# A minibinder against Glutathione S-transferase P 10

The starting design is a 63-residue minibinder with three helices, set against Glutathione S-transferase P 10 from Caenorhabditis elegans.

Starting design: MPEFSFDILDRYLVERNPYNAARFAQILRRVKREHPELSHEEAMERAFEELMAELREEGTLPF

Target: AVPQLYYFTIRGFGEYIRLLFLDNGIKFEDIRFDYEGNEWQEFKKGMLLGQLPCLKVDGQEIVQTGAIMRHLGRVHGLNGSNEQEATFLDMFFEGVRDVRMKYVRYIYYDEGTREDCVNKTIPEALVKLEELFKAHSGDFIIGNKISYADYILFEELDVYHVLDANILDKFPTLKSFWERMWKRPNLNAYLEKRKADKVWINAIEKGMN

A model of the two together, with the target as the first chain:
Amino acid sequence: AVPQLYYFTIRGFGEYIRLLFLDNGIKFEDIRFDYEGNEWQEFKKGMLLGQLPCLKVDGQEIVQTGAIMRHLGRVHGLNGSNEQEATFLDMFFEGVRDVRMKYVRYIYYDEGTREDCVNKTIPEALVKLEELFKAHSGDFIIGNKISYADYILFEELDVYHVLDANILDKFPTLKSFWERMWKRPNLNAYLEKRKADKVWINAIEKGMN
Amino acid sequence: MPEFSFDILDRYLVERNPYNAARFAQILRRVKREHPELSHEEAMERAFEELMAELREEGTLPF
Repeated sequence: AVPQLYYFTIRGFGEYIRLLFLDNGIKFEDIRFDYEGNEWQEFKKGMLLGQLPCLKVDGQEIVQTGAIMRHLGRVHGLNGSNEQEATFLDMFFEGVRDVRMKYVRYIYYDEGTREDCVNKTIPEALVKLEELFKAHSGDFIIGNKISYADYILFEELDVYHVLDANILDKFPTLKSFWERMWKRPNLNAYLEKRKADKVWINAIEKGMN
Repeated sequence: MPEFSFDILDRYLVERNPYNAARFAQILRRVKREHPELSHEEAMERAFEELMAELREEGTLPF
């Protein structure tokens, strides 16, 4: 049986997992709940922690996005080559997550203005991520080996780019990375369709531009 | 019933149930409209209390 990914119809915190599966040619069932239906509420009753995203694979039920991504990183060779690289990826992931949480405060809690978000909050955090990215020479966070964290970074950069098409212009390393990820043969068609269909990033329309 | 905190909103709503985060956002906007005298933080606290009451009634509290 193939892995089954359960999430909502949005990109949210499930999209990283979809991108990892797609880019690596791993077949999976992409099960998306519409919040308005009863399907999610019925599914929730049988879950370990009652939360999504949920991955069912090899007789396991794994919840929490970070746990899922790190698991897939270990089993598919996407977690670096040694303990130091794995630790760096963990640190990098937490840094990206911190940026996403600041973004969601604008989205869901109406904190600050769009201008504050796109001109200050996100760019200030991206300065640090660009420097961390440069710690290794190559196309990806740990050099020339793609990792689970690269899919997370890519998705977040794309989320910010949807908010403001110019937001990456001052970050040439991250912008180049974002462009390379878009052109990956196993991702390009999916990403173009996702864009054309205007798939929502969040559970509300705010942030779709 | 937990007290308001950004940790609870971020962890239990946004990360784990974004549709309840959307409900929070809707309640927050209504609270601000109906009570323009409240500070942003006061409106956040009231919206949190209202959401938790709704989730308790539904039997769907995240904790």

Binder helix 1 lies along the target helix bearing Arg97, Met101, Arg105, Tyr108 and Tyr109. Helix 2 runs from target Phe8, Tyr35 and Ala203 toward Tyr108 and Tyr109, and helix 3 meets target Tyr109 and the loop after it.

Every structure and effect here comes from computer prediction, with no binding measured. Each mutant is made from the template, the best design so far, and all substitutions are in the binder.

## Helix 2 and its neighbors

Q: Binder Arg23, in helix 2, only grazes target Tyr35. What does p.Arg23Met do?

A: Predicted binding is reduced. Methionine grazes the same ring, while binder Asn20 loses its hydrogen bond to it. So peripheral a site may suit a charged side chain better.

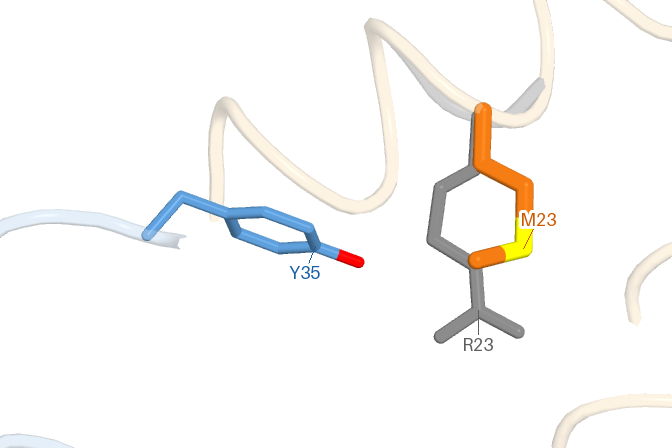
The p.Arg23Met site with target Tyr35, showing the old side chain in gray, the new in orange and the target in blue. Throughout, dashed lines are the polar contacts of just the one model drawn; the discussion ignores those that don't recur across predictions.

Q: Binder Asn20 hydrogen-bonds to target Tyr35, and Met44 in helix 3 rests on target Tyr109. How does p.Asn20His with p.Met44Leu fare?

A: This mutant is a better predicted binder and becomes the template. Leucine keeps the Tyr109 contact, histidine only brushes Tyr35, and binder Lys32 gains a salt bridge to target Asp110. The helices may settle more favorably, but neither substitution can be credited alone.

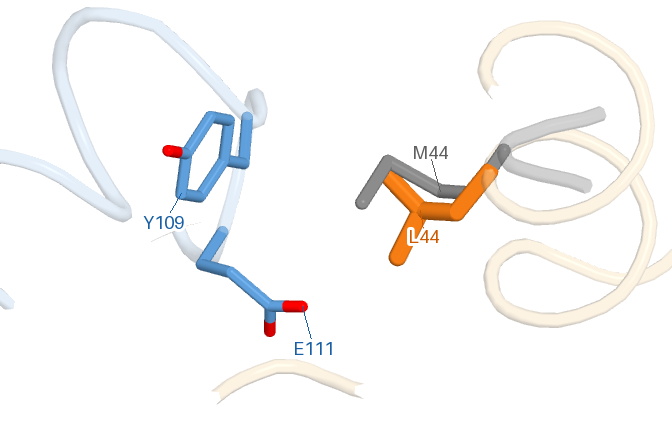
The p.Met44Leu site with target Tyr109 and Glu111.

Q: Binder Ala21 sits against target Tyr108. What follows from p.Ala21Ser?

A: The mutant is predicted to bind more weakly. Serine still meets Tyr108, but binder Val14 no longer does. A hydroxyl may be costly to bury against this ring.

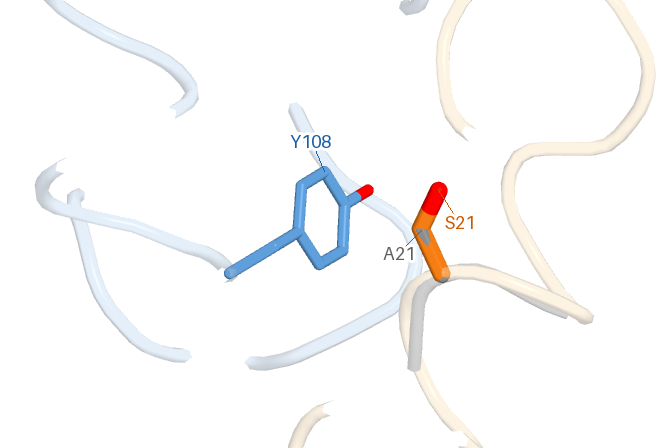
The p.Ala21Ser site with target Tyr108.

Q: Binder Tyr19 lies against target Phe8, Tyr35 and Ala203. What is the effect of p.Tyr19Ala?

A: Predicted binding is greatly reduced. Alanine reaches only Tyr35, suggesting that a large ring is needed to span this mostly aromatic patch.

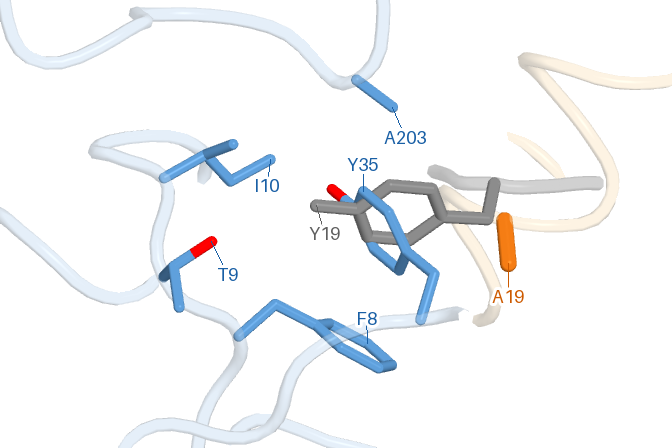
The p.Tyr19Ala site with target Phe8, Tyr35 and Ala203.

Q: Binder Leu9, in helix 1, touches target Tyr109, and binder Ala25 touches target Tyr108. What happens with p.Leu9Ala and p.Ala25Ser?

A: Predicted binding is improved, and both join the template. Each keeps its partner, so the contacts offer no clear explanation. A later model shows the serine hydrogen-bonding to the backbone of target Tyr108, which may contribute.

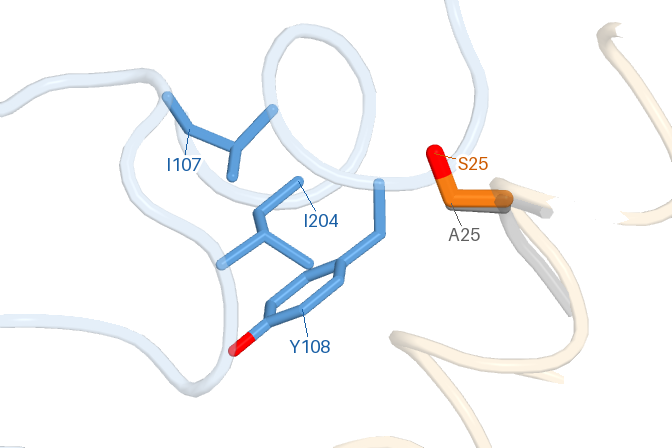
The p.Ala25Ser site with target Ile107, Tyr108 and Ile204.

## Around target Arg105 and Ala203

Q: Binder Phe6, in helix 1, contacts target Arg105, Tyr109 and Glu111, while Glu57 in helix 3 has no lasting partner. How does p.Phe6Ile with p.Glu57Ala compare?

A: It is a poorer predicted binder. Isoleucine loses Glu111, and alanine makes no steady contact. Shorter reach might matter, though the distant substitution could also be responsible.

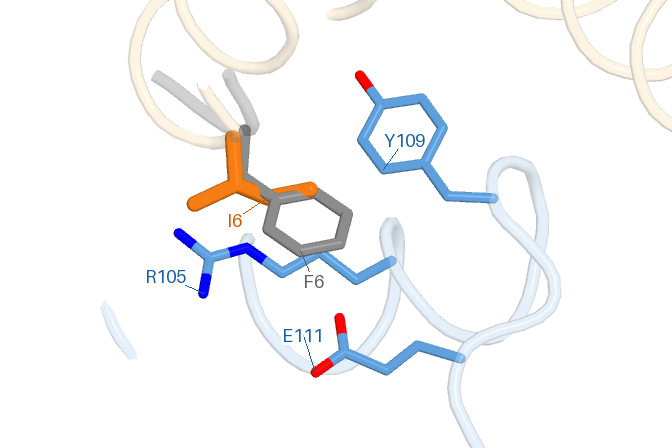
The p.Phe6Ile site with target Arg105, Tyr109 and Glu111.

Q: In this template, binder His20 hydrogen-bonds to target Tyr35, and binder Ala22 sits on target Ala203. What do p.His20Val and p.Ala22Phe do?

A: The mutant is expected to be a much weaker binder. Valine loses the hydrogen bond, while phenylalanine reaches target Tyr35, Ala203 and Ile204. Helix 1 contacts also shift, so the added bulk may displace the binder.

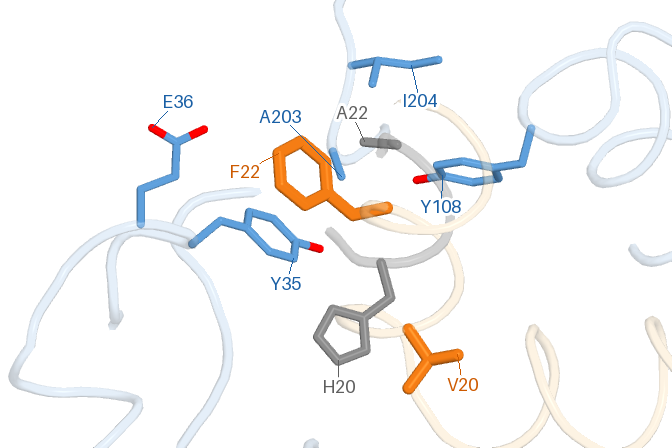
The p.Ala22Phe and p.His20Val sites with target Tyr35, Ala203 and Ile204.

Q: Binder Phe6 meets target Arg105, Tyr109 and Glu111, and binder Ala22 meets target Ala203. What if p.Phe6Ile is paired with p.Ala22Thr?

A: Predicted binding is sharply reduced. Isoleucine again loses Glu111, while threonine hydrogen-bonds to the Ala203 backbone and touches target Ile204. Both mutants that enlarge binder position 22 fare badly, hinting at limited room, though neither isolates it.

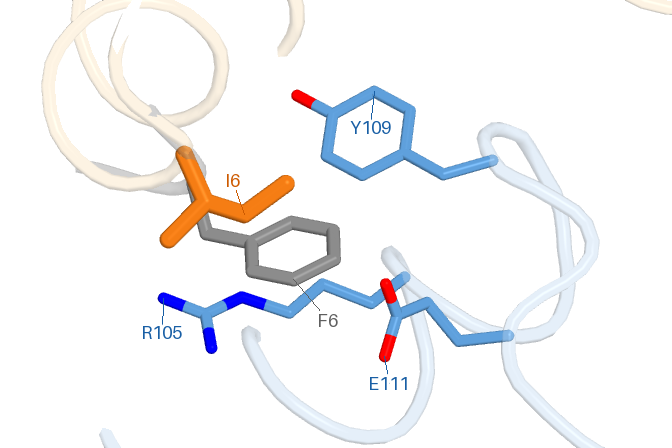
The p.Phe6Ile site with target Arg105, Tyr109 and Glu111.

## Helix 1 and its flanks

Q: Binder Glu15 forms a salt bridge with target Arg97 and touches Phe13 and Met101. The binder's loop residue Arg16 hydrogen-bonds to target Gln51. What comes of p.Glu15Gln with p.Arg16Ser?

A: The mutant is predicted to bind more weakly. Glutamine retains only Phe13, and serine touches Gln51 without the bond. Binder Asp10 switches its salt bridge from target Arg105 to Arg97, perhaps an incomplete replacement for the missing charge.

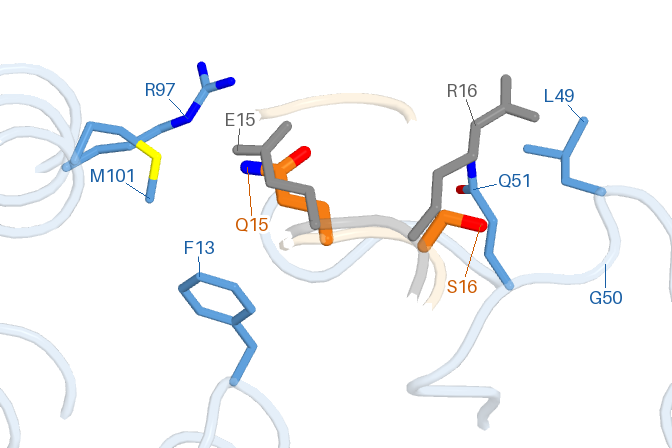
The p.Glu15Gln and p.Arg16Ser sites with target Phe13, Gln51, Arg97 and Met101.

Q: Binder Glu15 pairs with target Arg97, and binder Ala21 rests on target Tyr108. How do p.Glu15Ile and p.Ala21Trp fare?

A: They give a far poorer predicted binder. Isoleucine loses the salt bridge and merely skims target Tyr109, while tryptophan spreads over target Phe13, Met101, Val104, Tyr108 and Tyr109. The large ring may push helix 1 out of place.

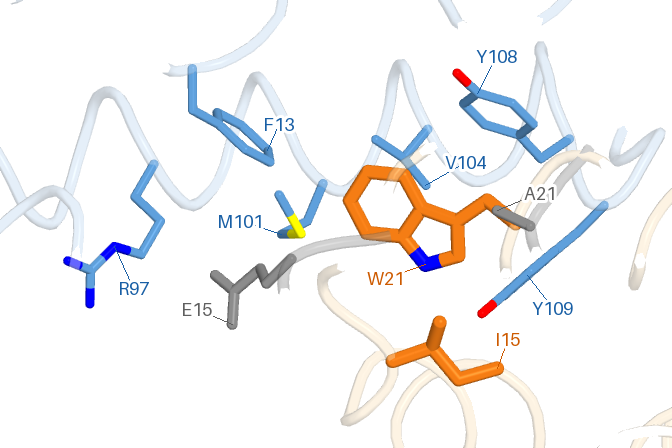
The p.Ala21Trp and p.Glu15Ile sites with target Phe13, Arg97, Met101, Val104, Tyr108 and Tyr109.

Q: The binder's terminal Met1 has no steady contact with the target. What does p.Met1Val do?

A: Predicted binding is slightly improved, and this becomes the template. Valine finds no partner either, so contacts do not explain the gain.

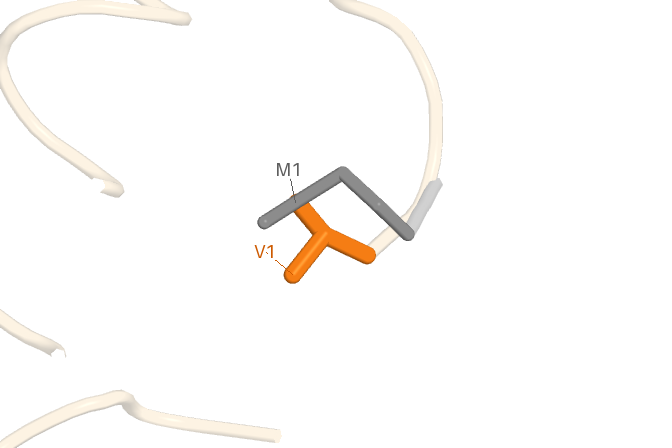
The p.Met1Val site, with no target residue near enough to draw.

Q: Binder Phe6 lies against target Arg105, Tyr109 and Glu111, while Gln26 in helix 2 has no stable partner. What about p.Phe6Ile with p.Gln26Glu?

A: A weaker binder is expected. Isoleucine retains only Arg105, and glutamate stays unengaged. Lost packing is plausible, but its effect cannot be separated from that of the added charge.

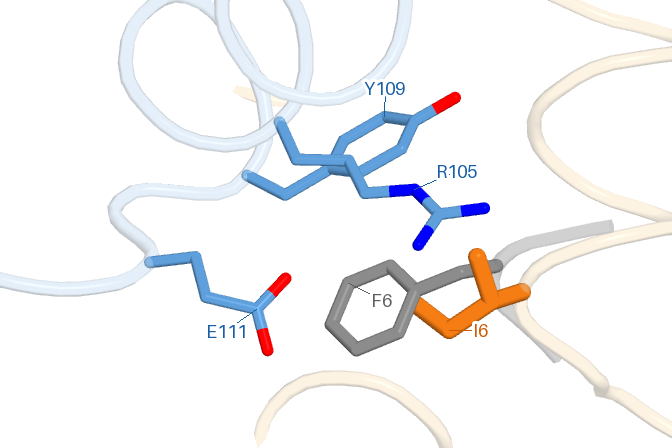
The p.Phe6Ile site with target Arg105, Tyr109 and Glu111.

Q: Binder Phe6 has those same three partners, and Pro18, at the start of helix 2, rests on target Phe8 and Ile10. What follows from p.Phe6Lys with p.Pro18Tyr?

A: The mutant is predicted to bind far more weakly. Lysine forms a salt bridge with target Glu111 but leaves Tyr109. Tyrosine reaches target Ile10, Phe13, Tyr35, Tyr108 and Ala203, possibly crowding out binder Tyr19, which loses target Phe8 and Ala203.

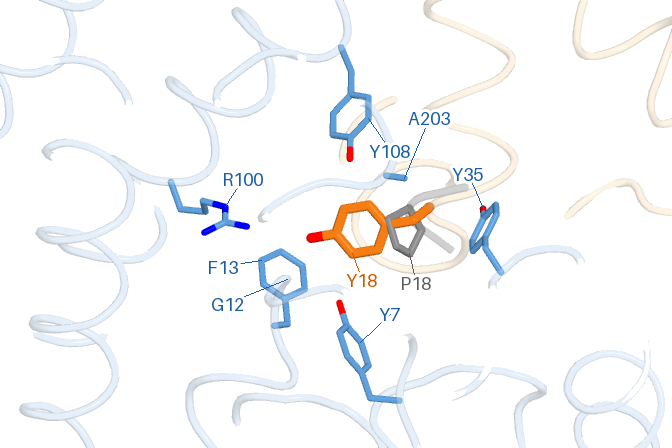
The p.Pro18Tyr site with target Phe13, Tyr35, Tyr108 and Ala203.

Q: Binder Phe6 contacts target Arg105, Tyr109 and Glu111, and binder Arg16 leans on target Gln51. What do p.Phe6Thr and p.Arg16Gly do?

A: Predicted binding is essentially unchanged, and the template stays. Threonine holds only Tyr109, and glycine brushes target Gly50, Gln51 and Leu52. Neither original side chain seems indispensable, so lost packing alone may not explain the other binder Phe6 mutants.

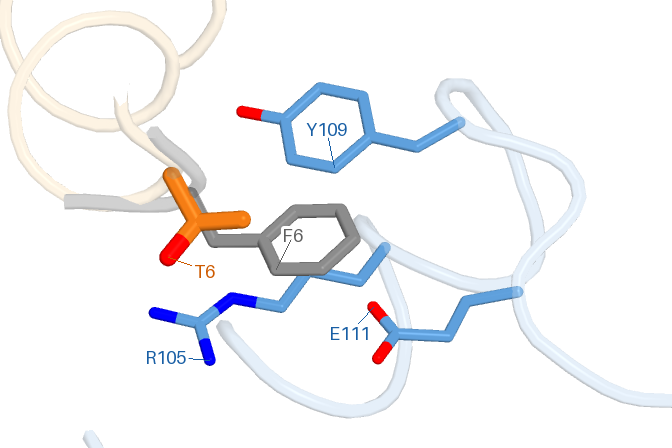
The p.Phe6Thr site with target Arg105, Tyr109 and Glu111.

## The target helix and surrounding loops

Q: Binder Leu13 grazes target Tyr109, while His40 in helix 3 hydrogen-bonds to that tyrosine's backbone and touches target Asp110. How does p.Leu13Phe with p.His40Asn compare?

A: It is a much poorer predicted binder. The new phenylalanine still only grazes Tyr109, and asparagine loses the hydrogen bond, scarcely reaching Asp110. Asparagine may be too short, although phenylalanine could share the blame.

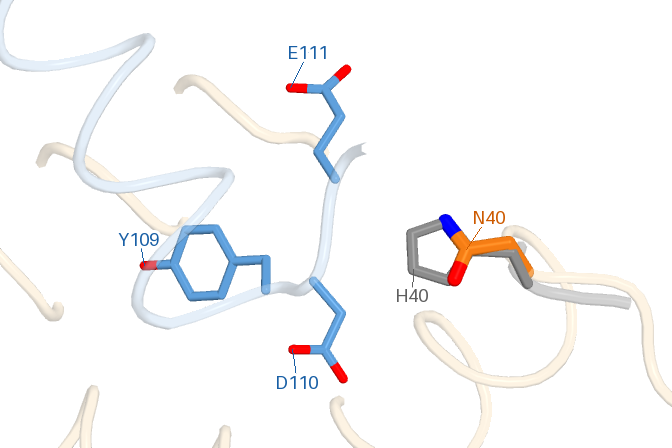
The p.His40Asn site with target Tyr109, Asp110 and Glu111.

Q: Binder Asp10 touches target Met101 and forms a salt bridge with Arg105, while binder Tyr19 covers target Phe8, Tyr35 and Ala203. What happens with p.Asp10Tyr and p.Tyr19Trp?

A: Predicted binding is reduced. Tryptophan keeps all three partners, and the new tyrosine contacts target Phe13, Arg97, Arg100, Met101 and Val104. That wider packing may not repay the lost salt bridge.

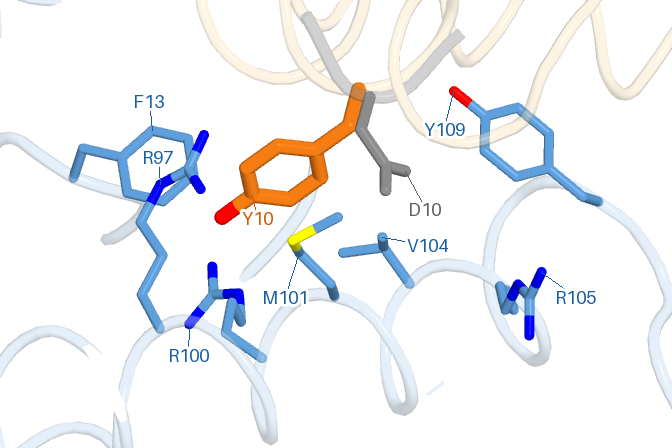
The p.Asp10Tyr site with target Phe13, Arg97, Arg100, Met101, Val104 and Arg105.

Q: Binder Arg16 rests on target Gln51, and Lys32 in helix 2 now only skims target Asp110. What is the effect of p.Arg16Tyr with p.Lys32Arg?

A: Predicted binding is about unchanged, and neither is kept. Tyrosine lies against target Gly50 and Gln51 and hydrogen-bonds to the Gly50 backbone, while arginine has no steady partner. Both sites appear tolerant.

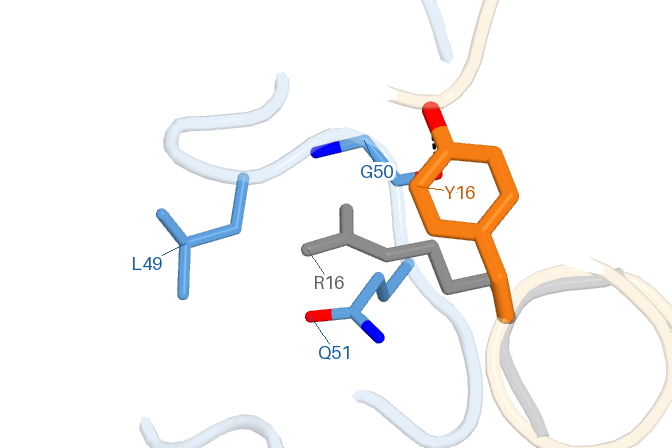
The p.Arg16Tyr site with target Leu49, Gly50 and Gln51.

## The whole interface

The best design carries p.Met1Val, p.Leu9Ala, p.Asn20His, p.Ala25Ser and p.Met44Leu. It is predicted to bind far more tightly than the start, and its interface is modelled with confidence.

Final design: VPEFSFDIADRYLVERNPYHAARFSQILRRVKREHPELSHEEALERAFEELMAELREEGTLPF

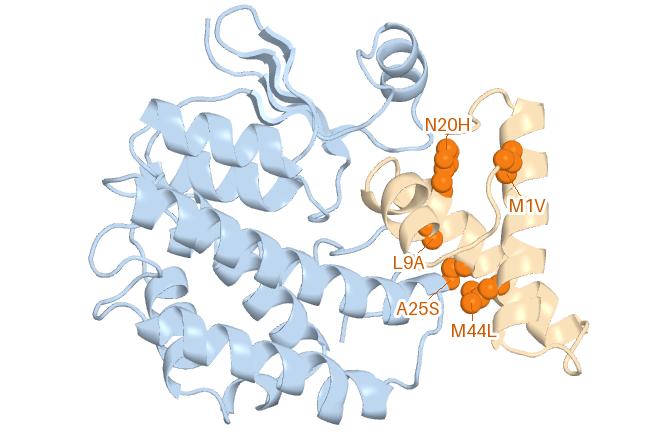
The final complex, with the target pale blue, the binder pale orange and side chains that differ from the start as orange spheres.

The predictions favor an aromatic ring at binder position 19, spanning target Phe8, Tyr35 and Ala203, and alanine at position 21 against target Tyr108. Single substitutions support both, as well as arginine over methionine at position 23.

Paired substitutions suggest acidic residues at binder positions 10 and 15, facing target Arg105 and Arg97, and histidine at 40 to reach the backbone of target Tyr109. They also favor small residues at binder positions 9, 22 and 25, proline at 18, and histidine at 20 together with leucine at 44. Binder Val14, Phe24 and Leu28 supply untested hydrophobic packing, while position 16 accepts varied side chains.

The changes to avoid, on these predictions, are trimming binder Tyr19, removing the charges at 10 and 15, and adding bulk at 18, 21 or 22, even when the larger residue touches more of the target.